# A minibinder against bacterial thioredoxin

Target, bacterial thioredoxin: MSEEKGSVEPRVLSQENFEETINGSKPVLVDFFATWCGPCQMMLPVLHDIAKDEAENSFVVGALNIDDAPDIAAKYGVMSVPSFLVFKDGKEVARMMGAMPKEMLVEKVKSAIK

Starting minibinder: ESEEEKLMKKALKFPGAVMDISLHRKMKKIFLELLEENDDEEEVLEKFEKKIKPILKENFGKDEELFDVYFEWQVFYFREKAEKYFKKRR

In silico complex, binder last:
């Protein structure tokens, strides 16, 4: 069963499902964000578009609110938001910081998971 | 079109923009202290804006348009928090 166009939003990550998610069969793009962060709010529709795009199903899109999971943010040394971390086989393989266009973010993720 | 949507469109002008977590915590501490010291919503917000403006200028003052976006977003965020706080007190 594919995560086709019916999946309309990024996966909500928490302390409970973070480790399971990054250790899954697909690479994972994780958006570390906060609700007080304007640039982060700009990226939410971008992440929704990526999650919906059939061409972007080569990786999972997740979103983690740093205020809901501060221990995870601390573990990965996230000091500013938005921060986009890319995981492959449970290991961080790339990170990017700051709001950016969809095409740039997708290109960076795909390059990192090759 | 909401005020939030207008702020989001304005922020799109700044690719690579980030918000420092420690800076937000500093502003949150200021906000909470003002809530303890003042019983009036408008007074809290007026004092908050006055206190955070120089802090944000110090961190983003070299780019006035970027400063405006950060300042407006912080004011927007904490205004909503003040509204919820004072509604519970009514």
């Amino acid at each position: 069963m594919s995560e086709e166009k019916g999946s309309v939003e990024p996966r909500v990550l928490s302390q409970e499902n973070f480790e399971e998610t990054i250790n899954g069969s697909k690479p994972v793009l994780v958006d570390f964000f906060a609700t007080w962060c304007g640039p982060c709010q700009m990226m939410l529709p971008v992440l929704h578009d990526i999650a919906k795009d059939e061409a972007e199903n080569s990786f999972v899109v997740g979103a983690l609110n740093i205020d809901d999971a501060p221990d995870i943010a601390a573990k990965y040394g996230v000091m500013s938001v938005p921060s986009f971390l890319v995981f492959k086989d449970g290991k961080e393989v790339a990170r990017m910081m700051g709001a950016m266009p969809k095409e740039m973010l997708v290109e960076k993720v795909k390059s990192a998971i090759k | 079109e909401s005020e939030e949507e207008k702020l989001m469109k304005k922020a799109l002008k700044f690719p690579g923009a980030v918000m420092d977590i420690s800076l937000h915590r500093k502003m949150k501490k200021i906000f909470l202290e003002l809530l303890e010291e003042n019983d009036d919503e408008e007074e809290v917000l007026e004092k908050f804006e006055k206190k955070i403006k120089p802090i944000l200028k110090e961190n983003f003052g070299k780019d006035e348009e970027l400063f405006d976006v950060y300042f407006e977003w912080q004011v927007f965020y904490f205004r909503e928090k003040a509204e919820k706080y004072f509604k519970k007190r009514r």

All structures and binding outcomes described here were computed with a model, not measured.

## P54K

The P54K substitution left predicted affinity essentially unchanged. Neither proline nor lysine at this position in the binder's third helix kept a steady contact with the target, and the starting design remained the baseline.

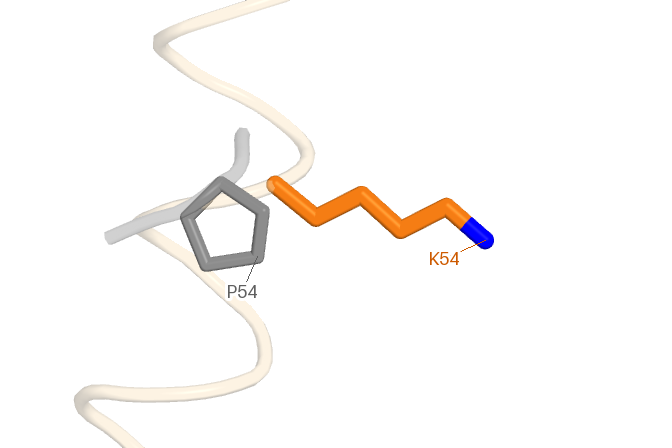
P54K, with no target residue near enough to draw; close-ups show the old side chain in gray, the new in orange and target residues in blue. Here and below, any dashes link polar atoms that lie close in one sampled model; the text goes by what most predictions agree on, which may be fewer bonds.

## L45M

With L45M, the modelled interaction was about as strong as before. This exchange of hydrophobic residues, also in the third helix, made no lasting target contact and was not kept.

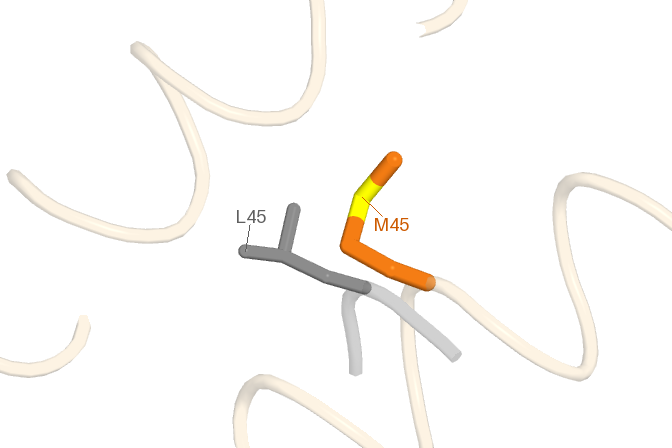
L45M, with no target residue close enough to be shown.

## A17I/K81Q

The A17I/K81Q variant was predicted to bind more tightly and became the baseline. In the binder's loop, Ile17 lay against the target's Pro39 as alanine had, but lost the backbone hydrogen bond to target Ala99. Binder Met19 also reached Pro39, while binder Trp73 lost its hold on target Trp36 and Cys37.

Position 81, in the fourth helix, stayed off the interface. Better nonpolar coverage of the proline ring is a plausible explanation, although the substitutions were not tested separately.

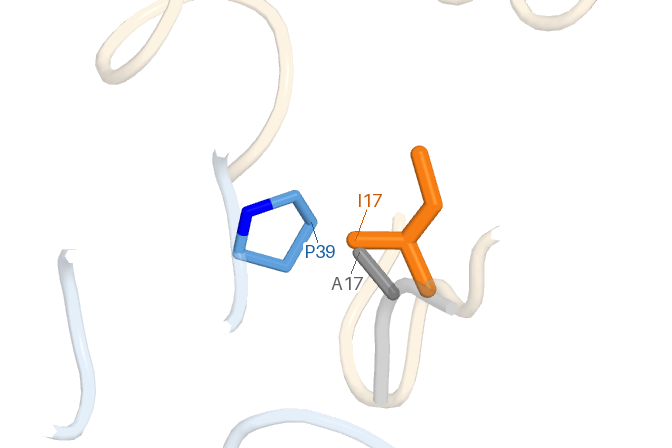
A17I beside the target's Pro39.

## D20Q

Predicted affinity held steady with D20Q, which was not retained. Aspartate and glutamine alike only grazed the target's Trp36, Met79 and Ser80, suggesting that this loop position did not need its negative charge.

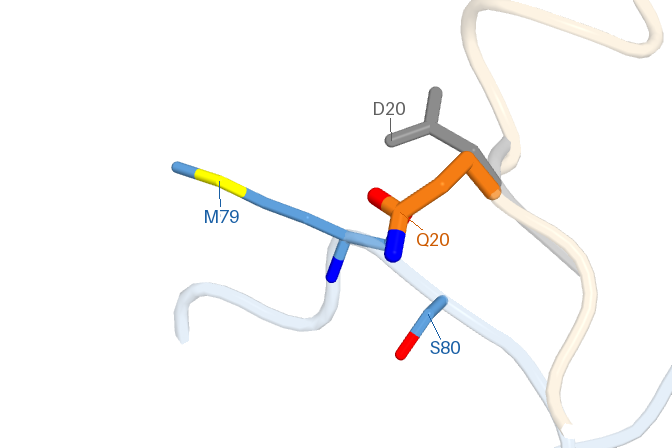
D20Q with target residues Met79 and Ser80.

## E4K/M8L/Y77W

The modelled interface improved with E4K/M8L/Y77W, and all three substitutions were carried forward. In the first helix, Lys4 remained at the fringe of target Gln41, while Leu8 rested on target Gly38 and Gln41 where methionine had touched Met42.

In the fourth helix, Trp77 kept tyrosine's contact with target Trp36, and both packed against target Thr35 and hydrogen-bonded to its backbone. Binder Trp73 recovered its hydrogen bond to the Trp36 backbone and its contact with Cys37. A closer fit along this edge may have helped, but no single substitution could be credited.

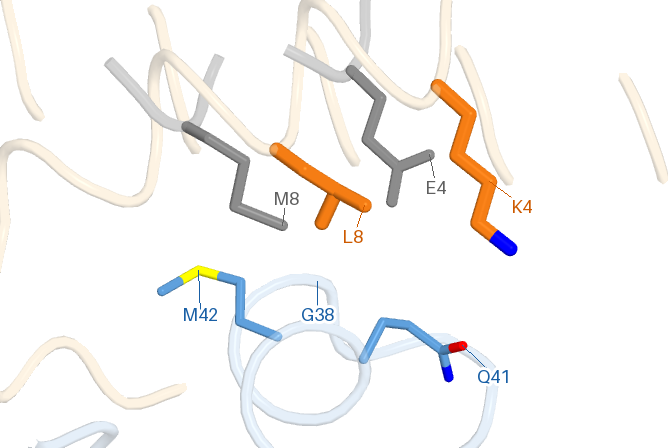
M8L and E4K with the target's Gly38, Gln41 and Met42.

## E41P/K62G

The E41P/K62G variant was, by the model, about as likely to bind as the baseline and was set aside. Proline and glycine can alter backbone flexibility, but neither binder position, in the third helix and a loop respectively, engaged the target before or after.

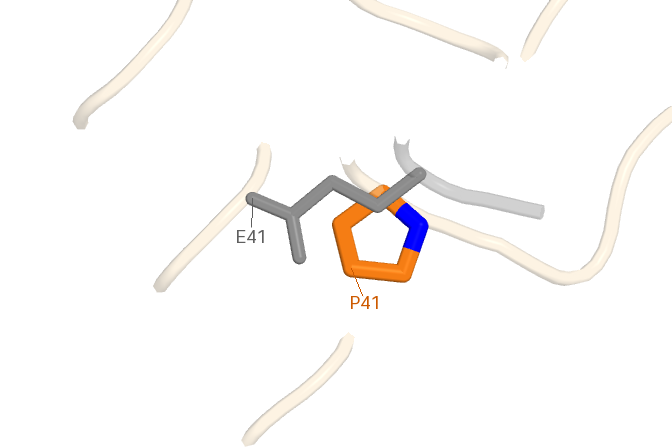
E41P, with no target residue within drawing range.

## A11M

Predicted affinity rose sharply with A11M, making it the new baseline. Alanine in the first helix had scarcely reached target Met42, whereas Met11 lay against target Pro39. Nearby, binder Lys4 gained a hydrogen bond to Gln41 and binder Leu8 met Met42, although Trp77 lost its packing on target Thr35.

Here the gain belonged to one substitution. The long, flexible side chain probably filled space that alanine left empty, burying more of the nonpolar surface on the target's helix.

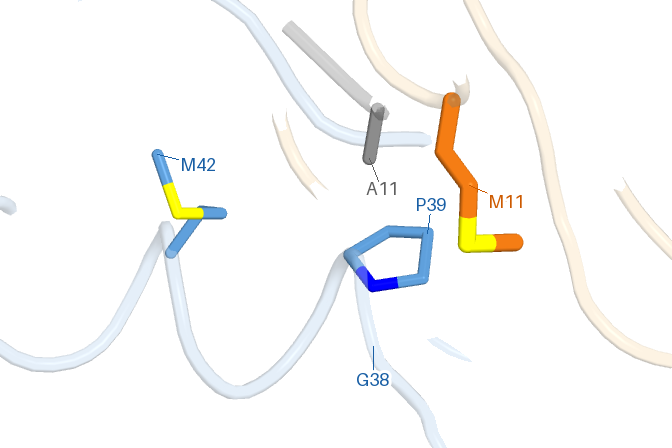
A11M with target residues Gly38, Pro39 and Met42.

## K53R

K53R made no appreciable difference to the modelled interaction and was dropped. It preserved a positive charge in the third helix, where neither side chain had a stable partner on the target.

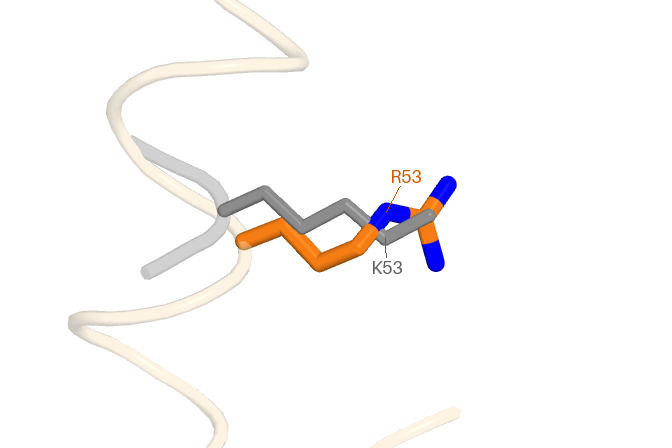
K53R, with no target residue near enough to appear.

## I17V/E41P

The I17V/E41P variant was predicted to bind more weakly, so the baseline stood. Val17 still touched target Pro39, binder Met11 added a contact with Gly38, and binder position 41 remained off the interface. The contacts thus showed no obvious loss. Since E41P had been tolerated in an earlier pairing, the likelier cause was valine covering the proline less fully than isoleucine.

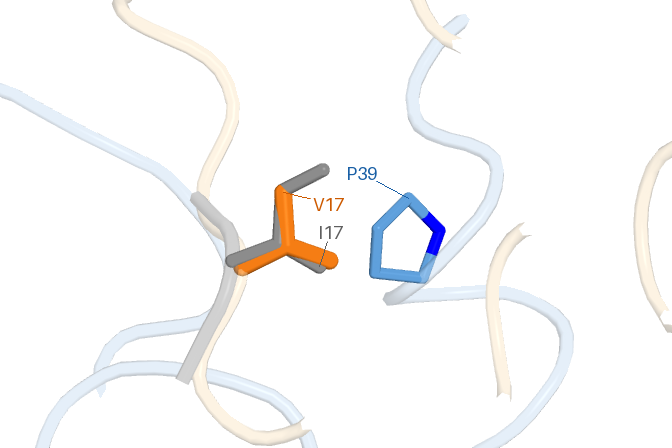
I17V next to the target's Pro39.

## V18H

With V18H, predicted affinity stayed about level, and valine was kept. Val18 had lain against target Ser80, Val81 and Met97, while histidine retained only Ser80. Possibly in compensation, binder Ile17 formed a backbone hydrogen bond with Ala99, and Met11 spread onto target Gly38 and Met42.

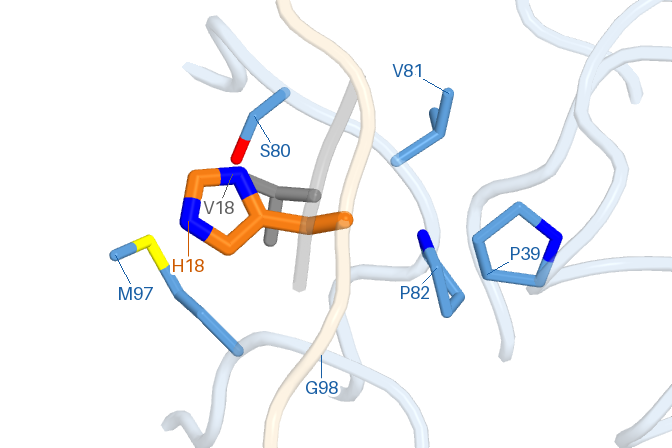
V18H among target residues including Ser80, Val81 and Met97.

## G16M/I21F

The modelled interface deteriorated severely with G16M/I21F, and the pair was rejected. Where the loop glycine had only skirted the target, Met16 made a backbone hydrogen bond to Ala99 and touched target Met100. At the start of the second helix, Phe21 kept isoleucine's contacts with target Trp36, Ile66 and Val78 through Val81, including the backbone hydrogen bond to Met79.

These contacts did not explain the decline. The aromatic ring may have fitted its site poorly, or the loop may have needed glycine's flexibility.

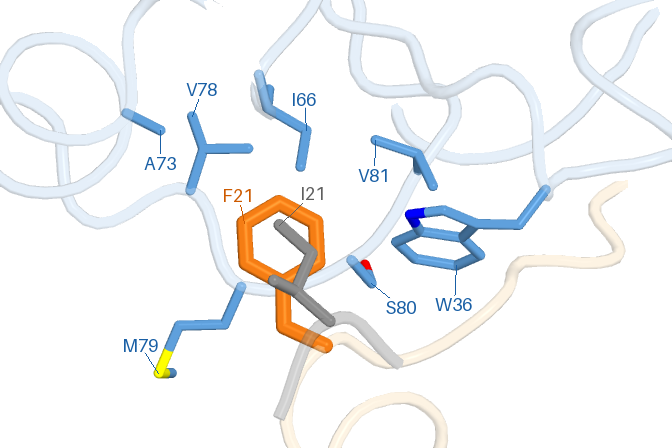
I21F amid target residues including Trp36, Ile66, Val78, Met79 and Val81.

## V18P/R25E

Predicted affinity fell steeply for V18P/R25E, which was discarded. Pro18 touched target Ser80 and Gly98 but gave up Val81 and Met97, and neighboring Ile17 lost Pro39. In the second helix, Arg25 had just brushed target Ile66 and Pro70, whereas Glu25 brought a negative charge close to target Asp67.

Because histidine had shed the same position 18 contacts without penalty, loop distortion by proline, charge repulsion, or both seemed better explanations. A new hydrogen bond from binder His24 to Trp36 did not offset the loss.

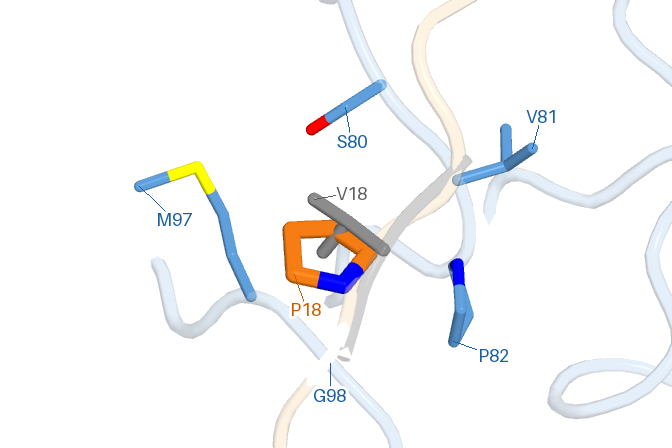
V18P with the target's Ser80, Val81, Pro82, Met97 and Gly98.

## L8I

The L8I variant was predicted to bind about as tightly as the baseline and was not adopted. Ile8 kept leucine's contacts with target Gly38 and Met42 and added Gln41, while binder Leu12 reached Pro39. This site appeared to accept either branching pattern.

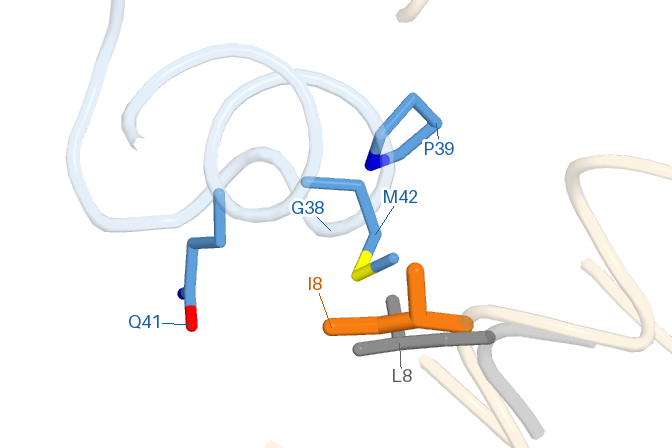
L8I with target residues Gly38, Pro39, Gln41 and Met42.

## M19F/W77Y

The modelled interaction was little changed by M19F/W77Y, so the baseline was retained. Phe19 reproduced methionine's contacts with target Trp36, Cys37 and Pro39, along with the backbone hydrogen bond to Val81. Tyr77 stayed against Trp36 but lacked the hydrogen bond to Thr35. Unless opposing effects cancelled, both positions tolerated another large hydrophobic or aromatic residue.

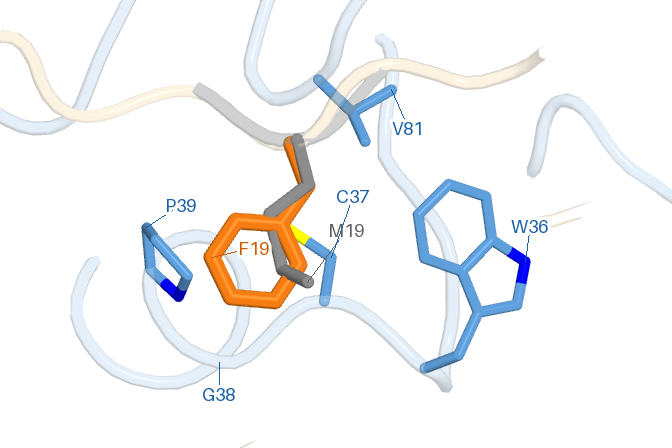
M19F with the target's Trp36, Cys37, Gly38, Pro39 and Val81.

## L8M/I17V/I21V

By the model, L8M/I17V/I21V was less likely to bind, and it was not pursued. Met8 traded target Gly38 for Gln41 while keeping Met42, and Val17 remained on Pro39. Val21 preserved the backbone hydrogen bond to Met79 but no longer reached target Trp36, Val78 or Val81. An underfilled hydrophobic site was a reasonable inference, although I17V had already appeared in a variant with lower predicted affinity and may have contributed.

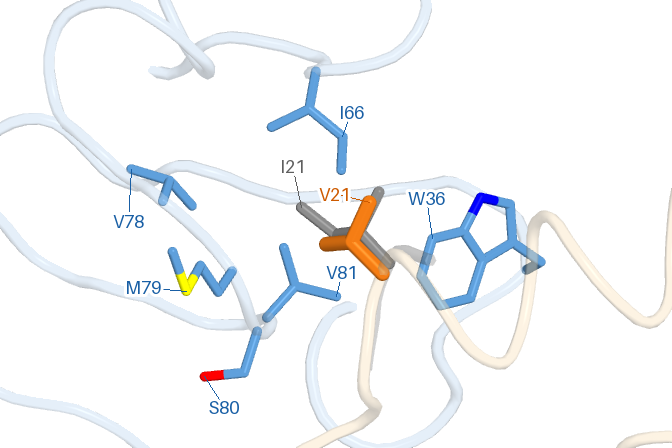
I21V with target residues Trp36, Ile66 and Val78 through Val81.

## L8A/L12H/D20E

L8A/L12H/D20E made the modelled interaction much weaker and was rejected. Ala8 lost target Gly38 and hardly reached Met42. His12 still touched Met42, but offered a polar ring in place of leucine. Glu20 stayed peripheral, and binder Ile21 lost target Val81. Thinner hydrophobic cover over Met42 probably mattered, though the individual effects could not be separated.

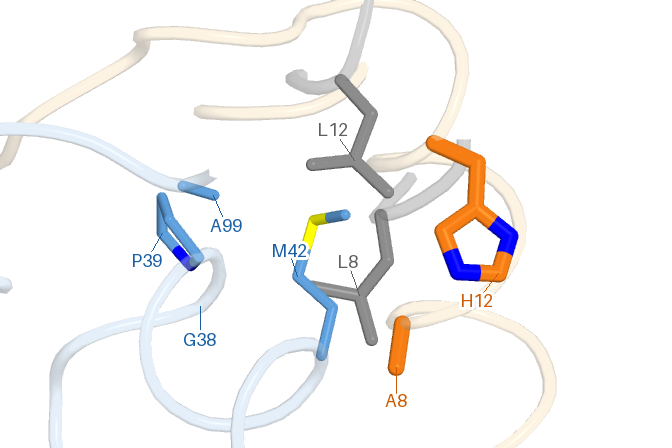
L8A and L12H with the target's Gly38, Pro39, Met42 and Ala99.

## L8T/V18Y/D20K

The L8T/V18Y/D20K variant was predicted to bind far more weakly, leaving the baseline in place. Thr8 touched target Gln41 instead of Gly38 and Met42, and binder Lys4 lost its hydrogen bond to Gln41. Tyr18 kept target Ser80 and Met97, but both it and Ile21 lost Val81. Lys20 remained marginal. A small residue at position 8 again accompanied a large decline, although tyrosine's bulk or the charge reversal could also have been responsible.

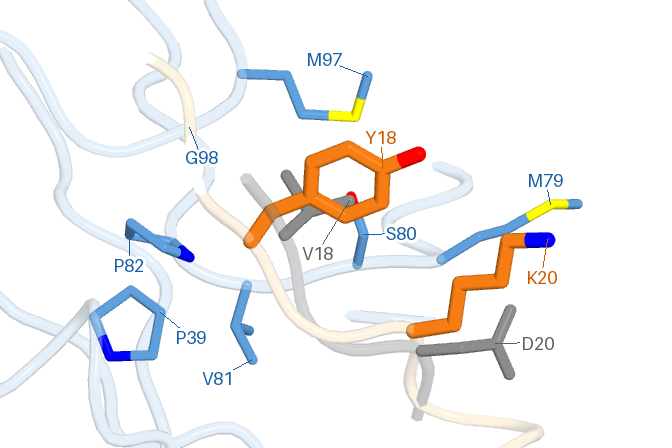
V18Y and D20K with target residues including Met79, Ser80, Val81 and Met97.

## The resulting design

The best design carried E4K/M8L/A11M/A17I/Y77W/K81Q and was predicted to bind far more tightly than the starting minibinder.

Final sequence: ESEKEKLLKKMLKFPGIVMDISLHRKMKKIFLELLEENDDEEEVLEKFEKKIKPILKENFGKDEELFDVYFEWQVFWFREQAEKYFKKRR

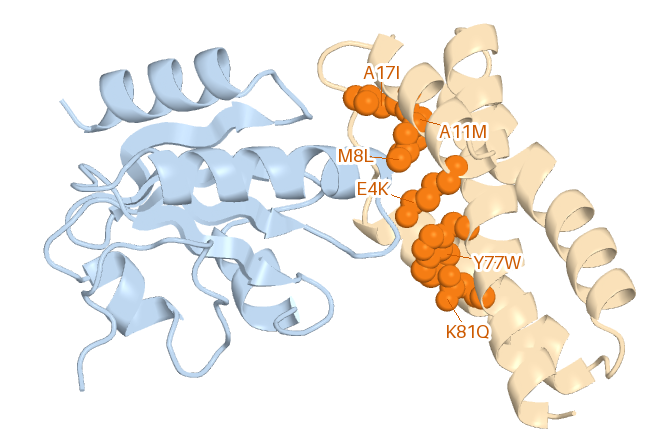
The final complex, with the target in pale blue, the binder in pale orange and side chains that differ from the start as orange spheres.

## What this target wants from a binder

The predictions favored generous nonpolar coverage of the target's Gly38, Pro39 and Met42. Methionine at binder position 11 was the clearest case, supported by leucine or isoleucine at 8, leucine at 12 and isoleucine at 17. Lys4 added a hydrogen bond to Gln41 at the edge.

Binder residues 19 and 21 anchored the backbone through hydrogen bonds to target Val81 and Met79. Position 19 appeared to accept methionine or phenylalanine, and 18 valine or histidine. Isoleucine, spanning target Trp36, Ile66 and Val81, fared best at 21. Binder His24, Trp73 and an aromatic residue at 77 flanked Trp36.

The model disfavored variants with small residues at 8, histidine at 12, methionine at 16, valine at 17, proline or tyrosine at 18, valine or phenylalanine at 21, or glutamate at 25 near target Asp67. Each came with other substitutions, so these cautions remain tentative. Variants altered only away from the interface brought no predicted gain.